# Fitting a nanobody to the helices and loops of a MazG-like protein

Small hydrophobic side chains, exposed backbone and a few charges make an awkward surface to bind. A partner has to cover the greasy parts without cutting polar groups off from water, unless it can offer them a bond in return. That is the problem at this site on a bacterial MazG-like family protein, where helices run into loops.

Target sequence: MTDPDEIVGTELERVVRRWQQLPLDRALPAVPGVAAVVQGLADAVSVARGMPLDRVPDLGPAVLMDQLAVMVYDWRQAGLPTTELADRLTALRRTLP

Starting nanobody: DVQLVESGGGLVQPGGSLRLSCAASGFVSSIKYQGWFRQAPGKEREFIGAILVSDGRAFYAVSEKGRFTISRDNSKNTLYLQMNSLRPEDTAVYYCAAVARRYGSTRYNTYWGQGTLVTVSS

Computed backbone of the complex, before any changes:
Amino acid sequence: MTDPDEIVGTELERVVRRWQQLPLDRALPAVPGVAAVVQGLADAVSVARGMPLDRVPDLGPAVLMDQLAVMVYDWRQAGLPTTELADRLTALRRTLP
Amino acid sequence: DVQLVESGGGLVQPGGSLRLSCAASGFVSSIKYQGWFRQAPGKEREFIGAILVSDGRAFYAVSEKGRFTISRDNSKNTLYLQMNSLRPEDTAVYYCAAVARRYGSTRYNTYWGQGTLVTVSS
């Protein structure tokens, strides 16, 4: 039986690896979609904390996976369900070129 | 620019059910999220769950054990919290919150209702 925390770790690693392997001409068109997922995680964390929404800054494709990893950490710290996080990461992975 | 009025609180026996309502008014088209929190005496405010208005998807705190359901009637701009199998530890003031923009702004603020008291006691 697969632990949701293990699924999150595995899916995050797969997303990061695939992103790092993309040539720039394939990564750039995917940036808005990936950034939207990162922003969605950040929004959920802010809502759970009763805090204003913060815009995740646009720092280009090289920083995007670090921003994703930070949001995965923050999601867990905010007490949001790991199964939901795993589902969002799996969906993200499936949309990568 | 958004006003929230909670209703439906009261005294209920353990094991009972209660449905809370939160009517939103004002600049309601700017609401992105609407949700529920609660605060028991002497405790920090606790997130229960929220809904993303655009797609109707609810998400809940992990501490929520599946006894509570959030829904929204978009035509009435009213958020609901259905609470089942209530226990004395659910006693708290329940607050509605909305994440919305001020008129003419791109920044989101959190607006709060004044709360409705739920008491679960024999």

All structures and effects here are computed rather than measured, with each effect drawn from a comparison of predicted interfaces. Each mutant is built from the parent sequence, the best design so far, and judged against it. Mutations are always in the nanobody, and numbering is sequential along each chain.

## Y33E and R57S

What happens when CDR1's Tyr33 becomes glutamate and CDR2's Arg57 becomes serine? The predicted effect is strongly negative, and the mutant has no reliable binding pose. In the parent sequence, Tyr33 rests against target Asp43 and Val47, while Arg57 sits near the similarly charged target Arg88. Trading a ring for an acid beside Asp43 may outweigh any relief from that repulsion.

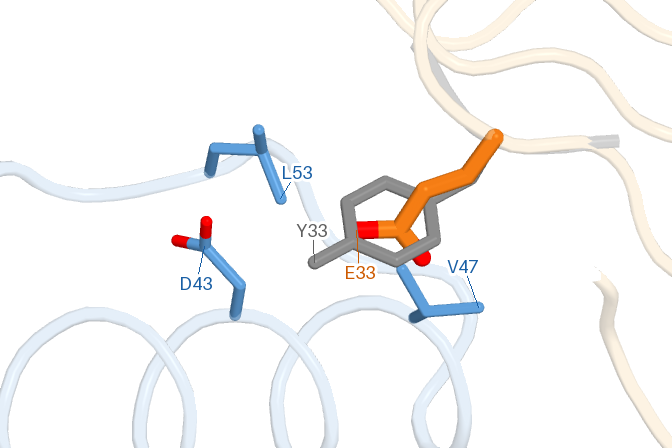
Y33E overlaid on the parent pose, with the old side chain gray, the new one orange, and target Asp43, Val47 and Leu53 blue. Throughout, dashed lines are the polar contacts of just the one model drawn; only those that persist from model to model count as bonds in the text.

## A50F

How does phenylalanine fare in place of CDR2's Ala50? It is expected to reduce affinity. Alanine only grazes target Val47, and with the ring installed the nanobody cannot be placed confidently. There is probably too little room here.

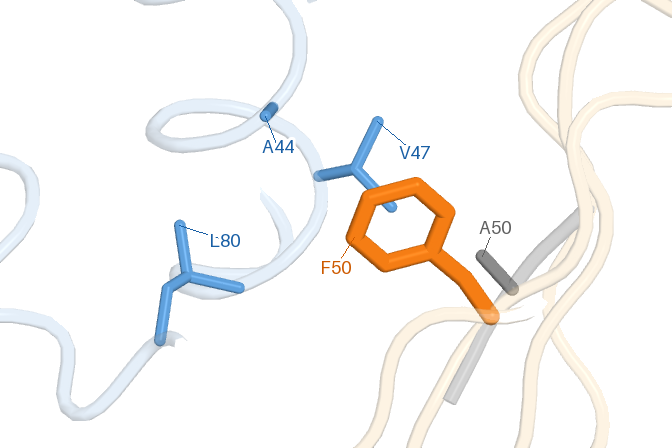
A50F beside target Ala44, Val47 and Leu80.

## K32D and Y108F

What if CDR1's Lys32 reverses its charge and CDR3's Tyr108 becomes phenylalanine? Predicted affinity falls sharply, and no dependable pose emerges. Lys32 ordinarily forms a salt bridge with target Asp43, and Tyr108 lies against target Leu53. Since phenylalanine keeps the ring, repulsion between aspartates seems the likelier cause, though neither mutation is tested alone.

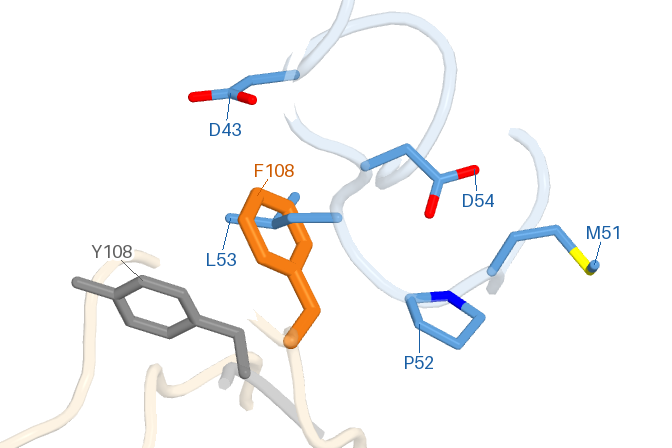
Y108F overlaid on the parent pose, with target Asp43, Pro52 and Leu53.

## F59I and S105G

How about isoleucine for CDR2's Phe59, with glycine for CDR3's Ser105? This pair is expected to enhance affinity, and both mutations enter the parent sequence.

Ile59 keeps the ring's contacts with target Ala44 and Val47 but lets go of Leu80. Position 105 has no lasting contact either way. Elsewhere, nanobody Tyr33 gains a hydrogen bond to the backbone of target Met51, while nanobody Phe37 and Val99 reach target Arg49 and Pro52, respectively. Lys32 and Tyr33 leave target Asp43, and Val99 leaves target Leu53. The benefit may come from this wider resettling.

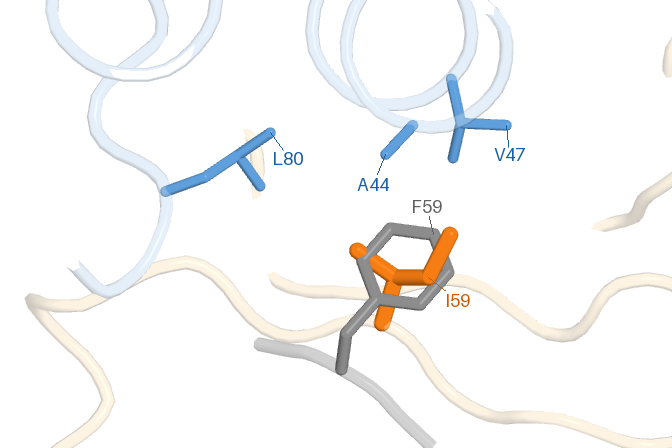
F59I with target Ala44, Val47 and Leu80.

## L52Y

What does tyrosine do in place of CDR2's Leu52? The predicted effect is strongly negative. Leucine just brushes target Val47, yet the mutant has no convincing pose. As at position 50, light contact apparently does not mean spare space for a ring.

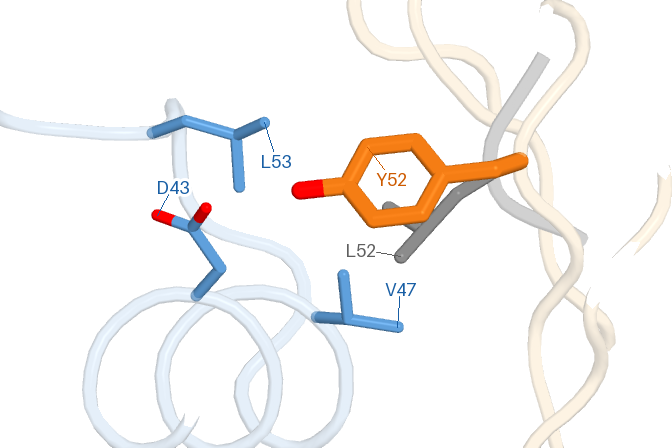
L52Y overlaid on the parent pose, near target Asp43, Val47 and Leu53.

## L52D and R57E

What if Leu52 and Arg57 both become acidic? The mutant is expected to bind more weakly. Glu57 removes the like-charge pairing with target Arg88, but neither acid finds a steady partner. Nanobody Ile59 trades target Ala44 for Trp75, Leu80 and Pro81, while Tyr33 loses its bond to target Met51 and Phe37 leaves target Arg49. An unpaired charge near the hydrophobic target Val47 could be costly.

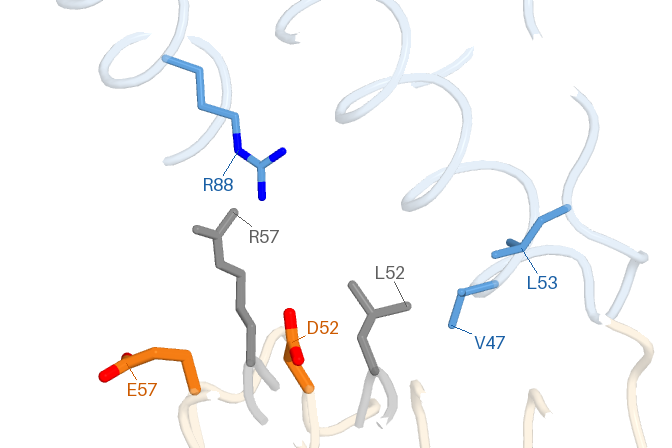
R57E and L52D with target Val47, Leu53 and Arg88.

## Y33V and I59P

How does the nanobody respond to valine at 33 and proline at 59? Predicted affinity drops steeply, leaving the pose uncertain. In the parent sequence, Tyr33 covers target Val47 and Leu53 and bonds to the Met51 backbone, while Ile59 meets target Ala44 and Val47. Valine lacks tyrosine's reach and hydroxyl, and proline may distort CDR2, so either could be responsible.

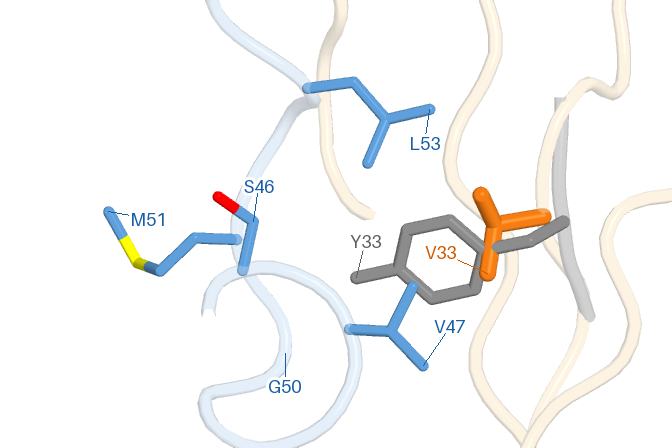
Y33V overlaid on the parent pose, with target Val47, Met51 and Leu53.

## R57I and T110V

What if Arg57 and CDR3's Thr110 both become hydrophobic? The predicted effect is positive, and both mutations carry forward.

Ile57 makes no stable contact but removes the positive charge near target Arg88. Val110 exchanges threonine's hydrogen bond to the backbone of target Gly50 for packing against Met51 and Pro52. Nanobody Lys32 regains its salt bridge, and Ile59 reaches target Trp75 and Leu80, although Tyr33 releases target Met51 and Leu53 and Phe37 leaves target Arg49. Less repulsion and more hydrophobic burial may both contribute.

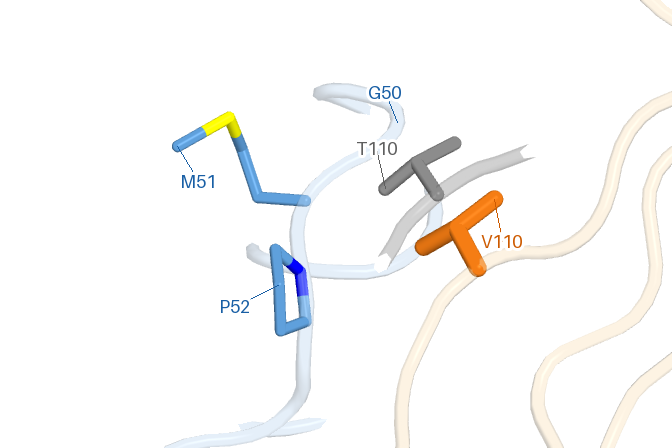
T110V beside target Gly50, Met51 and Pro52.

## I59L and V110T

What follows from leucine at 59 and a return to threonine at 110? The pair is expected to reduce affinity. Leu59 retains target Trp75, Leu80 and Pro81 and adds Glu84. Thr110 hydrogen-bonds to the backbone of target Met51 but gives up valine's packing on Met51 and Pro52. The new bond perhaps fails to repay that loss, though leucine's shape could also matter.

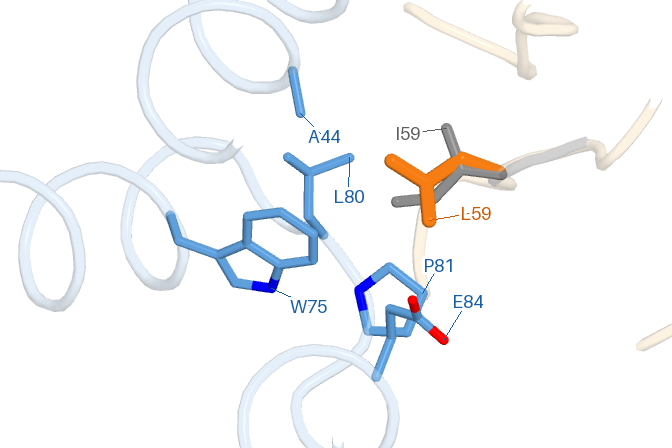
I59L among target Trp75, Leu80, Pro81 and Glu84.

## Y33S and V110A

What happens when Tyr33 and Val110 both shrink? The predicted effect is strongly negative, with no trustworthy pose. Serine probably cannot replace tyrosine against target Asp43 and Val47, and alanine offers less surface to target Met51 and Pro52. Their shares of the loss cannot be separated.

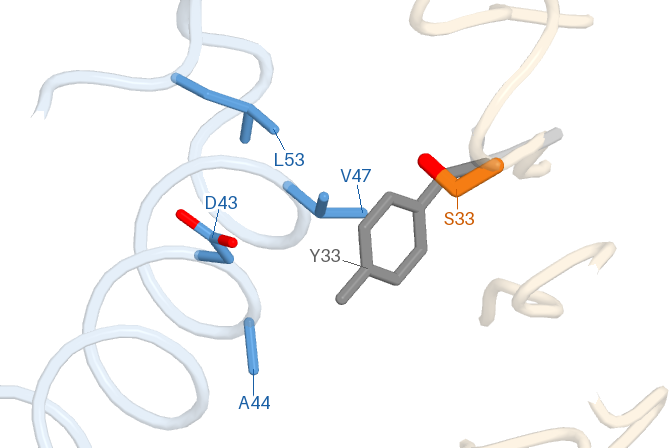
Y33S overlaid on the parent pose, near target Asp43, Val47 and Leu53.

## Y108S

How does serine compare with tyrosine at 108? It is expected to reduce affinity. Both touch target Leu53, but only tyrosine also makes a backbone-to-backbone hydrogen bond with it. Nanobody Lys32 gains contact with Leu53, evidently without compensating. The ring may help hold CDR3 where the backbones can pair.

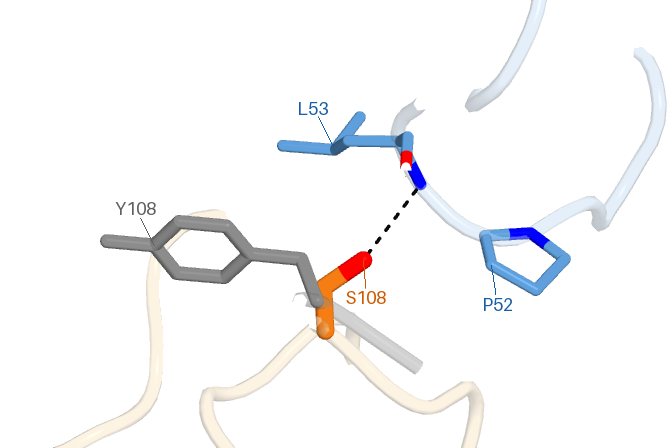
Y108S next to target Pro52 and Leu53.

## K32R and A50H

What about arginine at 32 with histidine at 50? Predicted affinity is greatly reduced. Arg32 only skims target Asp43 and Leu53, without lysine's salt bridge, while His50 presses on target Ala44 and Val47. The pose shifts, separating nanobody Phe47 from target Val47, and Ile59 from target Trp75 and Leu80. Histidine may act as a wedge, consistent with A50F.

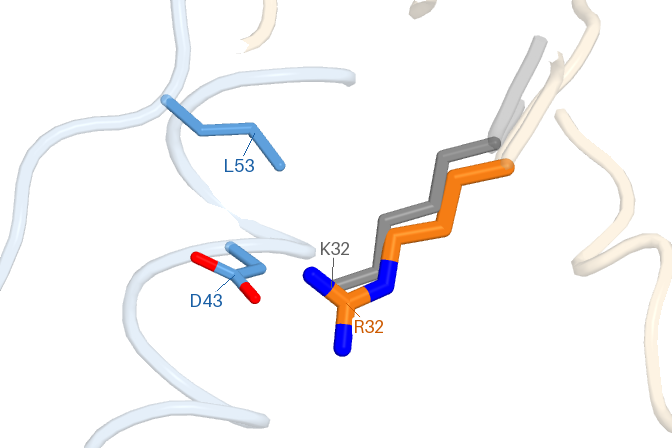
K32R with target Asp43 and Leu53.

## V99W

What does tryptophan do in place of CDR3's Val99? It is expected to enhance affinity, and it joins the parent sequence. Valine touches only target Leu53. Tryptophan keeps that contact, reaches Val47 and hydrogen-bonds to the Met51 backbone. Its broad ring and polar NH seem well suited to a hydrophobic patch edged by exposed backbone, even though nanobody Val110 loosens from target Met51 and Pro52.

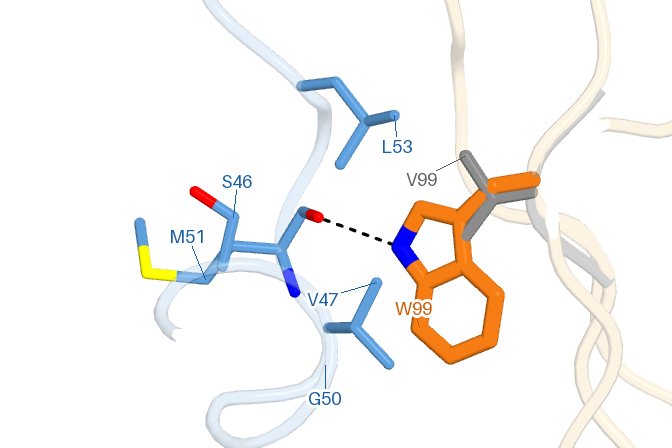
V99W with target Val47, Met51 and Leu53.

## A50N and V110I

How do asparagine at 50 and isoleucine at 110 fare? The predicted effect is negative. Both make closer contact than before, Asn50 with target Val47 and Ile110 with target Gly50 and Pro52. However, nanobody Phe37 loses target Ala48, and Ile59 loses target Trp75 and Leu80. Local bulk appears to cost packing elsewhere.

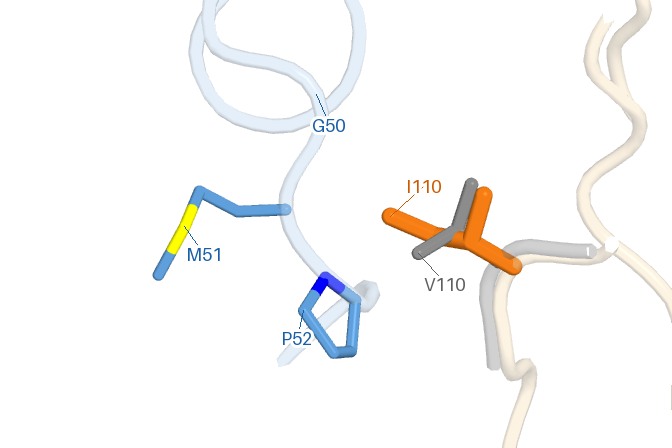
V110I beside target Gly50, Met51 and Pro52.

## K32H

What if histidine replaces Lys32? Predicted affinity is essentially unchanged, and the parent sequence keeps lysine. Histidine gives up the salt bridge and only lightly touches target Asp43 and Leu53. The bridge therefore seems to add little, as is common for ion pairs exposed to water.

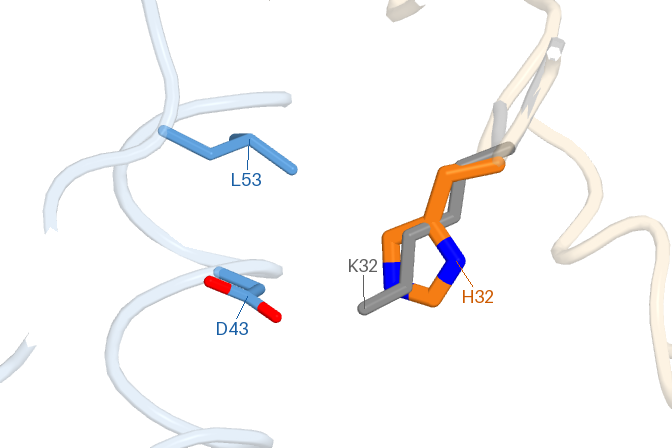
K32H near target Asp43 and Leu53.

## W99V and N109F

What if Trp99 returns to valine while CDR3's Asn109 becomes phenylalanine? The predicted effect is strongly negative. Val99 keeps target Leu53 but loses Val47 and the Met51 hydrogen bond, and Phe109 lacks even asparagine's faint contact with target Pro52. Nanobody Val110 regains its packing, but Tyr108 loses its backbone bond to target Leu53. The drop exceeds the gain from V99W, suggesting that N109F adds a cost.

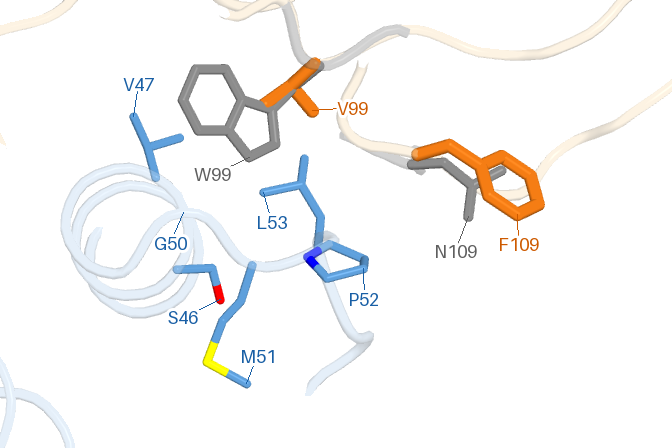
W99V and N109F with target Val47, Met51, Pro52 and Leu53.

## R57I, F59I, V99W, S105G and T110V together

The best design in the series carries these five mutations. Its interface is modelled with confidence, and its predicted effect relative to the start is strongly positive.

Final nanobody: DVQLVESGGGLVQPGGSLRLSCAASGFVSSIKYQGWFRQAPGKEREFIGAILVSDGIAIYAVSEKGRFTISRDNSKNTLYLQMNSLRPEDTAVYYCAAWARRYGGTRYNVYWGQGTLVTVSS

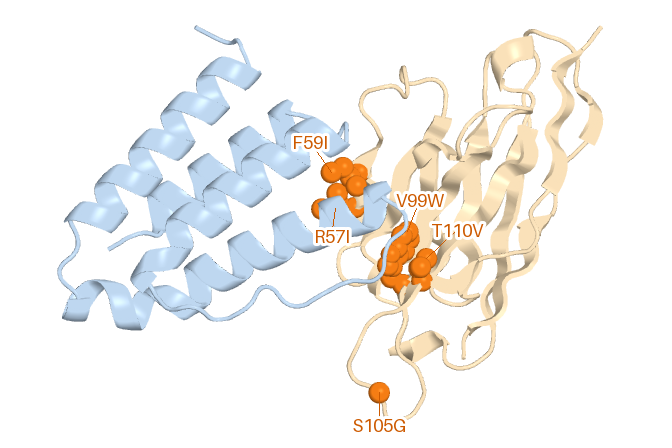
The final complex, with the target pale blue, the nanobody pale orange and the mutated side chains as orange spheres.

## What this target wants

The predictions favor aromatic cover for target Val47 and Leu53, supplied by nanobody Tyr33, Trp99 and Tyr108, with the latter two also hydrogen-bonding to the target backbone. Branched, hydrophobic Ile59 covers a second patch at target Trp75, Leu80 and Pro81. The framework contributes too: Phe37, Phe47 and Trp112 line the target stretch from Val47 to Gly50, and Val62 pairs backbones with target Gly79. Nanobody Ile57 and Val110 are favored as a pair, and position 32 accepts lysine or histidine.

On the nanobody, the predictions argue against enlarging Ala50, putting tyrosine at 52 or trimming Tyr108 to serine. Every mutant that replaces Tyr33 or introduces an acid also fares worse, although each carries two mutations. Added bulk is favored at position 99, where it can both cover hydrophobic surface and satisfy the backbone beside it.